Researcher: The target is glutathione synthetase from Gammaproteobacteria, possibly a single domain of it: MIKLGIVMDPISSINIKKDTSFAMLQEAQKRGYELHYMEMNDLYLHTGEARARTQTLSVQADKEHWYDFHGEQDIALHDLDVILMRKDPPFDTEYIYATYILERAEVKGTLIVNKPQSLRDCNEKLFTAWFPDLTPSTLVSRQC

The starting binder is this nanobody: EVQLVESGGGLVQAGGSLRLSCVASGITISRNLMAWYRQPPGNERDWVATILKSKTAYADSVKGRFTVSRDNAKNTLYLQMNSLEPEDTATYYCWDLQNSIWGQGTLVTVSS

The predicted pose of the binder on its target:
């Protein structure tokens, strides 16, 4: 069974009609993947090992009740087969730190989508776009 | 440049078999999540099968008939299709999740 992790903003706060990450979770569940939910602050390093506190997750298309958690566990990230990094902007220092944690799992065989270096490269472009003398902020919504 | 190229499609009688190939260039697919999709005429693309390392998953409609595999030395993804039915008629595409790249597709036609 493929174990899919997702790092995202709180699932309790999403609009399921518009949220791309929710659509990915629905499709992954339909394919029989085991879903592991985590937020940015659930990621950590312990003695050089990338780890997270995860919730096993199920989802449904019900705007009153779109998710359920089925147990909390503390795991090594390399026990997951794939991790989706779906944290929304802003891409701050905490985000950069999270990409380095994910990279530790990547070197042990976990597929990170997108690759940690590509995530950091996109963040640098967004950071540059937020500097005040060069960028109309309303036009910089998706730059990667 | 990253590129996926499918081949091996064609016309086949119901009950027959085909093997599709997807040759990757510009990337090494051995560690990627790779998938097969199909688009029946006049319909949307449907997921068929996934492979990640040694783990696989299949759509219910193809379980037991289709087998996805990979030859890492040839950087090639395969789909072995057995016991073909007219409902399997579609253009078949390979997909690399990490790079978000589709191949151009190969047509499979299954006649009665």
């Amino acid at each position: 069974m493929i174990k899919l992790g997702i790092v995202m903003d709180p699932i309790s706060s999403i609009n399921i009609k518009k949220d791309t990450s929710f659509a990915m979770l629905q499709e992954a569940q339909k394919r029989g993947y085991e879903l592991h939910y985590m937020e940015m602050n659930d990621l950590y390093l312990h003695t050089g090992e990338a780890r997270a506190r995860t919730q096993t997750l199920s989802v449904q298309a019900d705007k009153e009740h779109w998710y359920d958690f089925h147990g909390e566990q503390d795991i090594a990230l390399h026990d997951l087969d794939v991790i989706l990094m779906r944290k929304d902007p802003p891409f701050d220092t905490e985000y950069i730190y999270a990409t380095y944690i994910l990279e530790r799992a990547e070197v042990k065989g976990t597929l990170i989508v997108n690759k940690p270096q590509s995530l950091r490269d996109c963040n640098e472009k967004l950071f540059t776009a937020w500097f005040p003398d060069l960028t109309p902020s309303t036009l910089v919504s998706r730059q990667c | 440049e990253v590129q996926l190229v499918e081949s091996g499609g064609g016309l086949v009688q119901a009950g027959g078999s085909l093997r599709l190939s997807c040759v990757a260039s510009g990337i090494t697919i051995s560690r990627n999540l790779m998938a097969w999709y199909r688009q029946p005429p006049g319909n949307e693309r449907d997921w068929v099968a996934t492979i990640l390392k040694s783990k696989t998953a299949y759509a219910d409609s193809v379980k037991g008939r289709f087998t996805v595999s990979r030859d890492n030395a040839k950087n090639t993804l395969y789909l072995q299709m057995n016991s073909l039915e007219p409902e399997d008629t579609a253009t078949y595409y390979c997909w690399d999740l990490q790079n978000s790249i589709w191949g151009q597709g190969t047509l499979v036609t299954v006649s009665s």

Where does it sit?

Modeller: Its CDR2 lies by the target's N-terminus. Binder K55 hydrogen-bonds to the target's M1 backbone, rests against I2 and forms a salt bridge with D81. CDR3 meets target L111, V113 and K115, while framework residues Y37 and W47 engage target R31. Numbering runs sequentially along each chain, with no antibody scheme. The structures are computed rather than measured, and every verdict on binding is a prediction from the modelled interface.

Researcher: The first round makes L33F, T50I and Q98I. Binder L33 grazes target L111, T50 hydrogen-bonds to target Y33, and Q98 lies against target L111 and K115. What happens?

Modeller: The variant is far less likely to bind, by the model, and has no reliable placement. Isoleucine lacks threonine's hydrogen-bonding hydroxyl, but any of these mutations could be responsible.

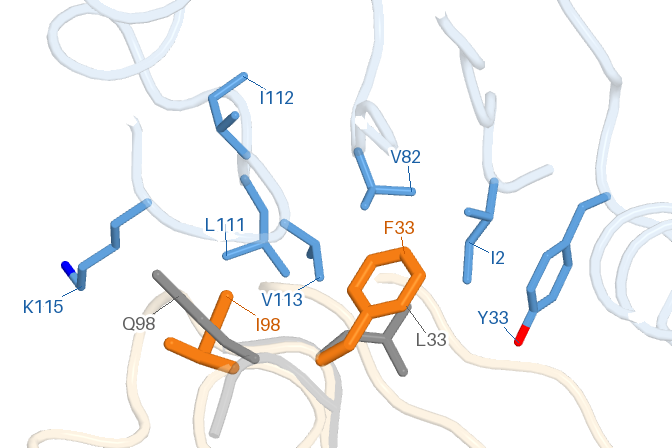
Q98I and L33F overlaid on the earlier pose near target L111 and K115, with old side chains gray, new ones orange and target residues blue. Here and below, any dashes link polar atoms that lie close in one sampled model; the text goes by what most predictions agree on, which may be fewer bonds.

Researcher: What about N32Q, K53R and S100D? Binder N32 brushes target L111, K53 hydrogen-bonds to the target's G109 backbone, and S100 has no lasting contact.

Modeller: By the model, binding is much less likely, and no dependable pose emerges. Two mutations are conservative and S100D adds a negative charge, but this round cannot separate their effects.

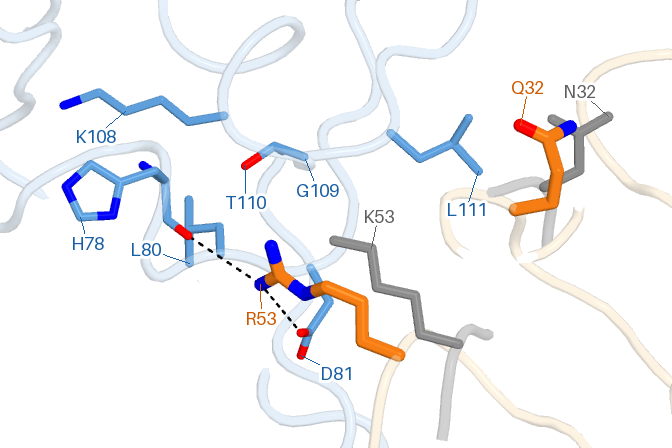
K53R and N32Q with target D81, G109 and L111.

Researcher: Next come L33F, A57Y and Q98E. Binder L33 and Q98 border target L111, and A57 just reaches target R31 and Y33.

Modeller: This is also far less likely to bind, the model says, with no convincing pose. The aromatic rings may crowd the interface, or the added charge may be unwelcome.

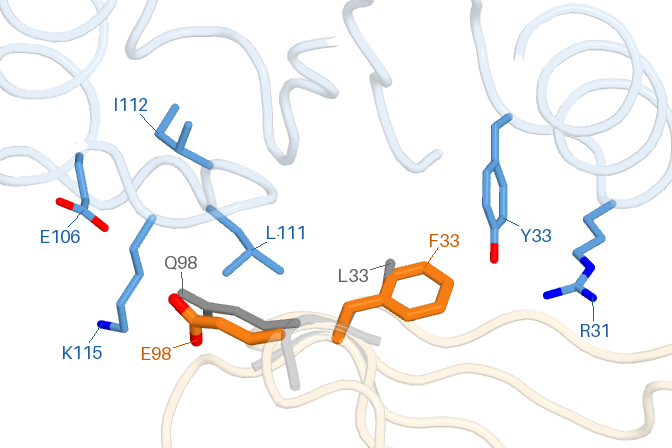
Q98E and L33F overlaid on the earlier pose near target E106, L111 and K115.

Researcher: And T50Y, L52I and K55F, all in CDR2? T50 bonds to target Y33, L52 leans on target D81, and K55 holds target M1, I2 and D81.

Modeller: The model finds binding far less likely and cannot place the nanobody. Phenylalanine can make neither lysine's salt bridge nor its side-chain hydrogen bond, a plausible cost, though K55F is not isolated.

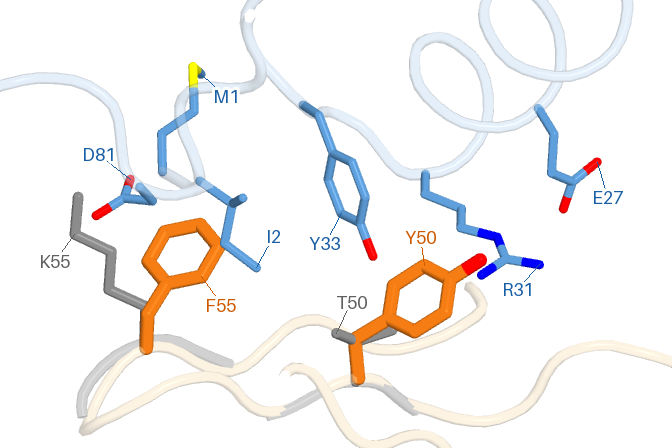
K55F and T50Y overlaid on the earlier pose near target M1, Y33 and D81.

Researcher: What does S100D do alone, given that this CDR3 serine makes no stable contact?

Modeller: It makes the design much less likely to bind, by the model, and leaves the pose uncertain. The contacts don't explain that. It does mean S100D could account for the second round without help from N32Q or K53R.

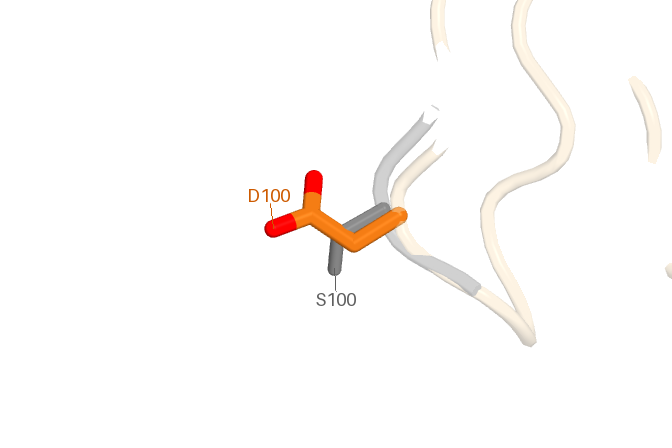
S100D overlaid on the earlier pose, with no target residue close enough to draw.

Researcher: Now R31L, N32H and A57V. Binder R31 and N32, in CDR1, skim target L111, and A57 skims target R31 and Y33.

Modeller: By the model, this is less likely to bind. The new valine nestles against target I2 and Y33, and binder L33 closes on target L111. However, the new leucine and histidine make no consistent contact, and binder L97 loses target V113. The nanobody may have shifted at CDR3's expense.

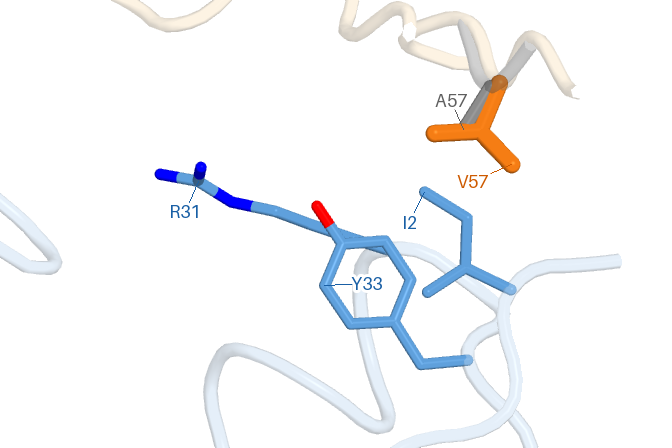
A57V with target I2, R31 and Y33, the old binder overlaid on the new pose.

Researcher: How about Q98D, where the glutamine rests on target L111 and K115?

Modeller: Binding is less likely, by the model. Aspartate keeps L111 but loses K115, with no salt bridge despite their opposite charges. A short, charged side chain probably suits the greasy surface of L111 poorly.

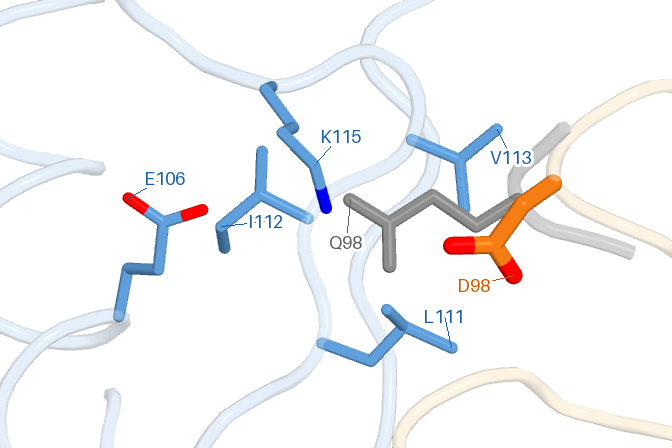
Q98D with target E106, L111 and K115.

Researcher: The next round combines N32D, T50P and K55F. Binder N32 is at the edge of target L111, T50 bonds to target Y33, and K55 pairs with target D81.

Modeller: The model rates it far less likely to bind, without a trustworthy pose. The polar groups at 50 and 55 both disappear, and proline may distort the strand. No single cause stands out.

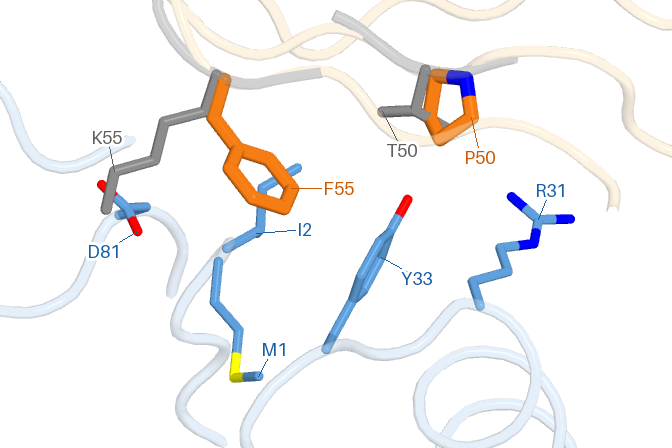
K55F and T50P overlaid on the earlier pose near target M1, Y33 and D81.

Researcher: And L33V alone? That binder leucine only brushes target L111.

Modeller: It is much less likely to bind, according to the model, and finds no settled position. So light a contact hardly explains the drop. Perhaps leucine's shape supports the neighbouring loops.

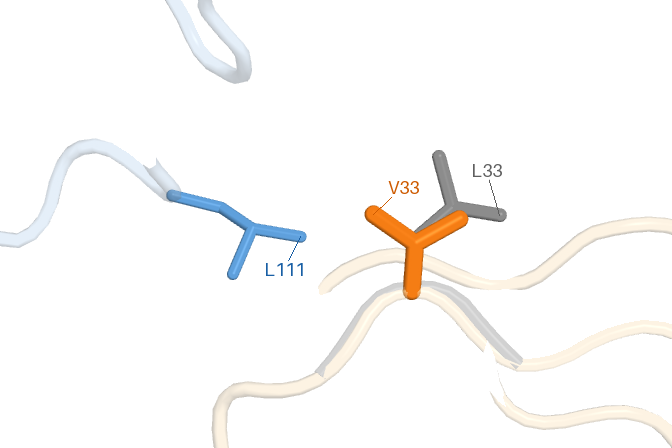
L33V overlaid on the earlier pose beside target L111.

Researcher: What of R31F, A57V and Q98E? Binder R31 grazes target L111, A57 grazes target R31 and Y33, and Q98 meets target L111 and K115.

Modeller: Binding becomes far less likely, by the model, with no credible pose. An acid at 98 is a suspect, given Q98D, but the other mutations may contribute.

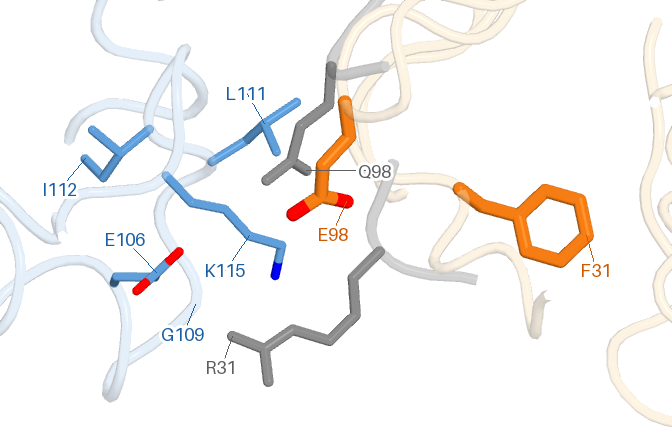
Q98E and R31F overlaid on the earlier pose near target E106, L111 and K115.

Researcher: Then N32L, T50E and A57W. Binder N32 lightly contacts target L111, while T50 and A57 both face target Y33.

Modeller: The model cannot settle on a placement and judges this far less likely to bind. Glutamate and tryptophan may together be too large for the space beside Y33.

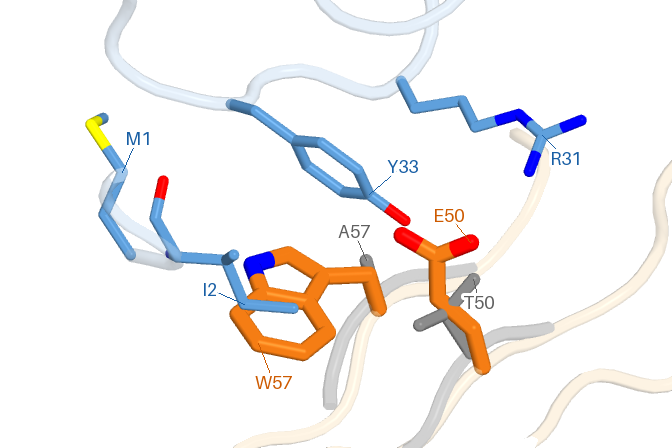
T50E and A57W overlaid on the earlier pose near target I2, R31 and Y33.

Researcher: What about K53E, replacing the lysine that bonds to the target's G109 backbone?

Modeller: By the model, it is much less likely to bind, and its pose is unreliable. Glutamate cannot donate a hydrogen bond to a backbone carbonyl, and nearby target D81 may repel it.

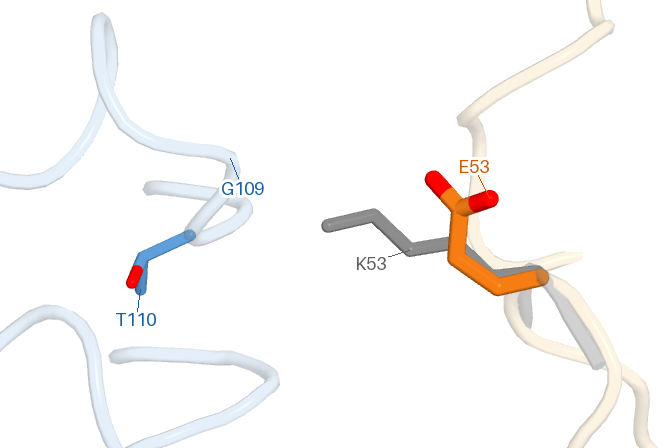
K53E overlaid on the earlier pose near target G109 and T110.

Researcher: And L33I, at the leucine bordering target L111?

Modeller: That is far less likely to bind, by the model, with no firm pose. Isoleucine matches leucine in size but, like valine, branches next to the backbone. I infer that shape matters here beyond hydrophobicity.

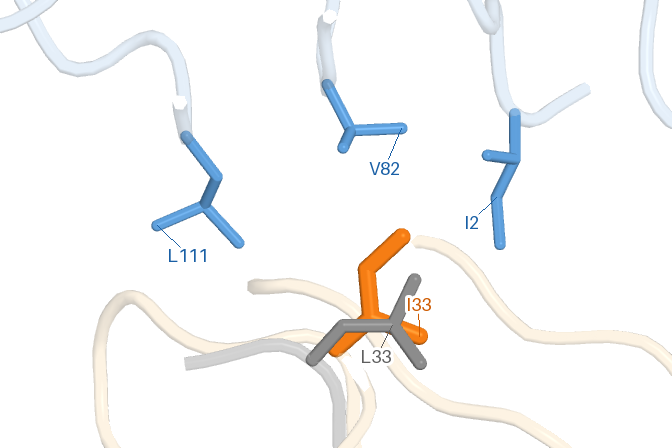
L33I with target I2, V82 and L111.

Researcher: Next is R31K, where the binder's arginine just reaches target L111.

Modeller: The model finds it about as likely to bind as before. Lysine keeps the charge and the same faint contact, so the two seem interchangeable at this edge. The starting sequence remains the working design.

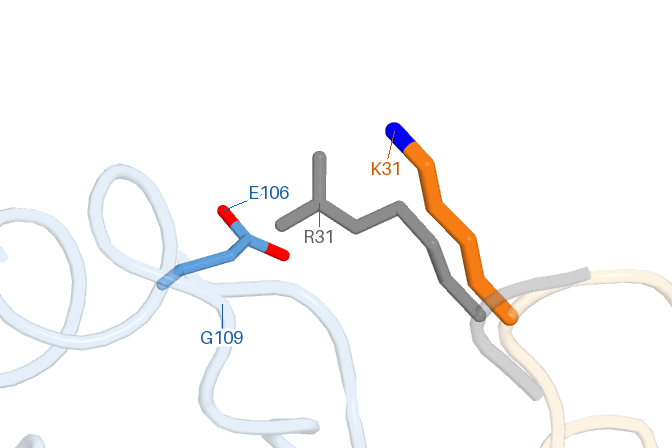
R31K with target E106 and G109.

Researcher: What does L52V do? That CDR2 leucine leans on target D81.

Modeller: It makes the nanobody far more likely to bind, by the model, and becomes the working design. Valine keeps D81 and adds target I2. Binder T50 now also lies against I2, and A57 against target Y33. The shorter side chain probably lets CDR2 settle closer, so its neighbours fit more snugly.

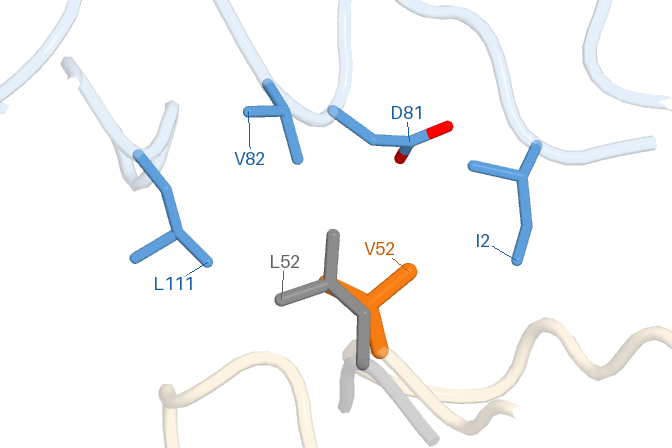
L52V with target I2, D81 and V82.

Researcher: On that background come V52T, K55Y and L97W. V52 contacts target I2 and D81, K55 holds those and M1, and L97 now sits against target V113 and W130.

Modeller: Against the working design, the model makes this much less likely to bind and offers no reliable pose. Added polarity at 52, the missing charge at 55 or extra bulk at 97 could each be responsible.

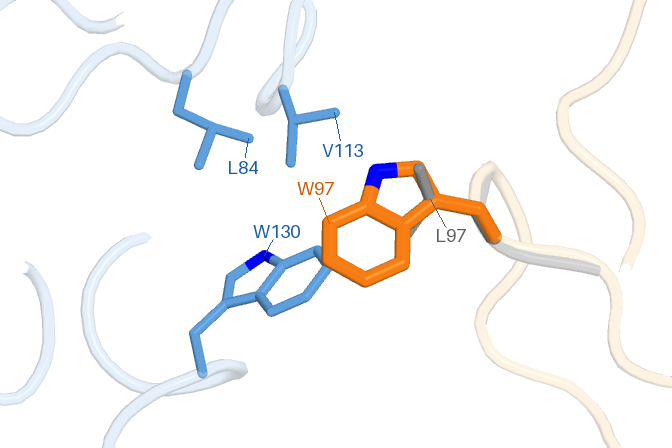
L97W overlaid on the earlier pose near target L84, V113 and W130.

Researcher: And T50S, K53E and T56P? T50 contacts target I2 and bonds to Y33, K53 now rests on target G109, and T56 brushes target I2.

Modeller: Binding is far less likely, by the model. Serine keeps the hydrogen bond but loses the packing against I2 and Y33, glutamate hardly reaches G109, and proline makes no lasting contact. Binder K55 also loses its bond to target M1, and A57 its close fit with Y33. CDR2 appears to loosen, and K53E was already costly alone.

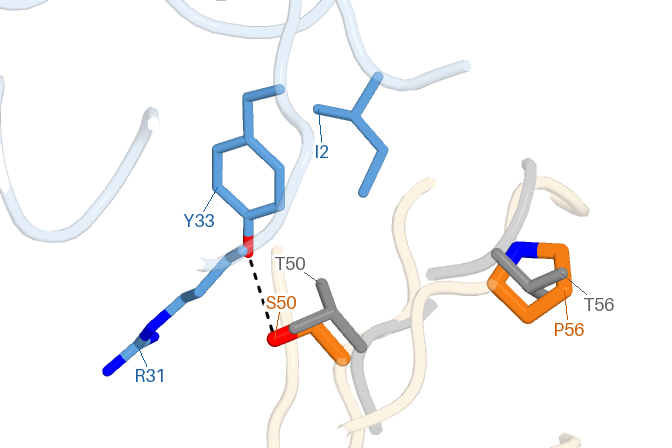
T50S and T56P with target I2, R31 and Y33.

Researcher: What about K53R, Q98L and N99Y? K53 lies against target G109, Q98 against target L111, and N99 has no regular partner.

Modeller: This is more likely to bind, by the model, and becomes the working design. Arginine hydrogen-bonds to the target backbone at H78 and L80, and lies against D81, forming a salt bridge. Its broad, charged tip probably suits that cluster of acceptors. Leucine keeps the L111 contact, while tyrosine finds no steady partner. The arginine is an attractive explanation, but no variant isolates it.

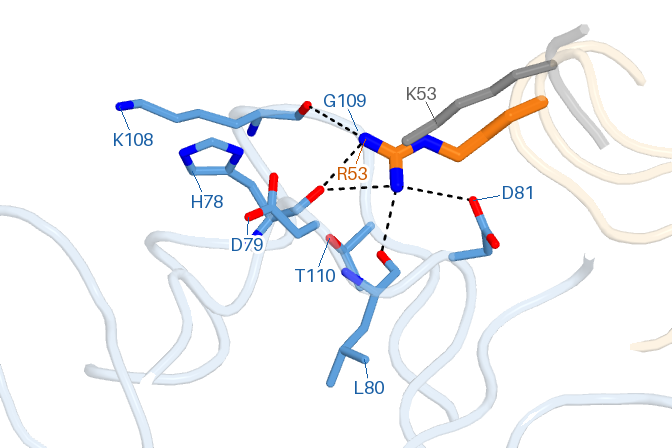
K53R with target H78, L80, D81 and G109.

Researcher: Which design is best overall?

Modeller: That one, carrying L52V, K53R, Q98L and N99Y. The model places it confidently and finds it far more likely to bind than the start. Its sequence is: EVQLVESGGGLVQAGGSLRLSCVASGITISRNLMAWYRQPPGNERDWVATIVRSKTAYADSVKGRFTVSRDNAKNTLYLQMNSLEPEDTATYYCWDLLYSIWGQGTLVTVSS

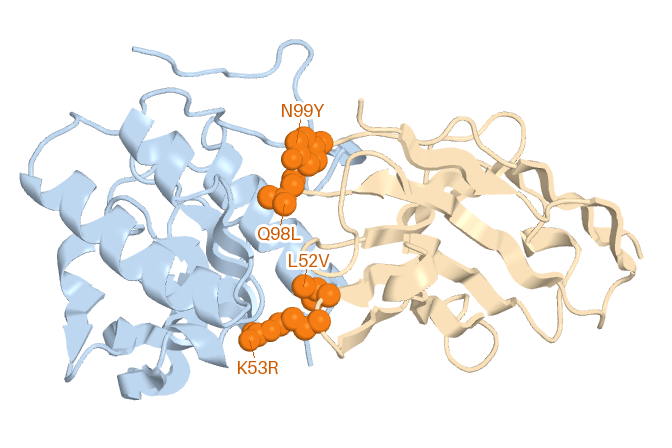
The final complex, with the target pale blue, the binder pale orange and side chains that differ from the start as orange spheres.

Researcher: So what does this target want from a binder?

Modeller: The predictions favor a close-fitting CDR2, with compact valine at 52, threonine at 50 and alanine at 57 around target I2 and Y33. They favor positive side chains, R53 and K55, pairing with target D81 and bonding to the nearby backbone.

The rest of the modelled interface is largely hydrophobic. Binder L33, W95, L97, L98 and W102 cover target L111, V113, A129, W130 and P132, while binder Y37 and W47 hold target R31.

The predictions argue against acids at binder positions 53, 98 and 100, and against valine or isoleucine at 33. Replacing T50 or K55, or putting large rings at 57, also fares poorly, though only ever alongside other mutations.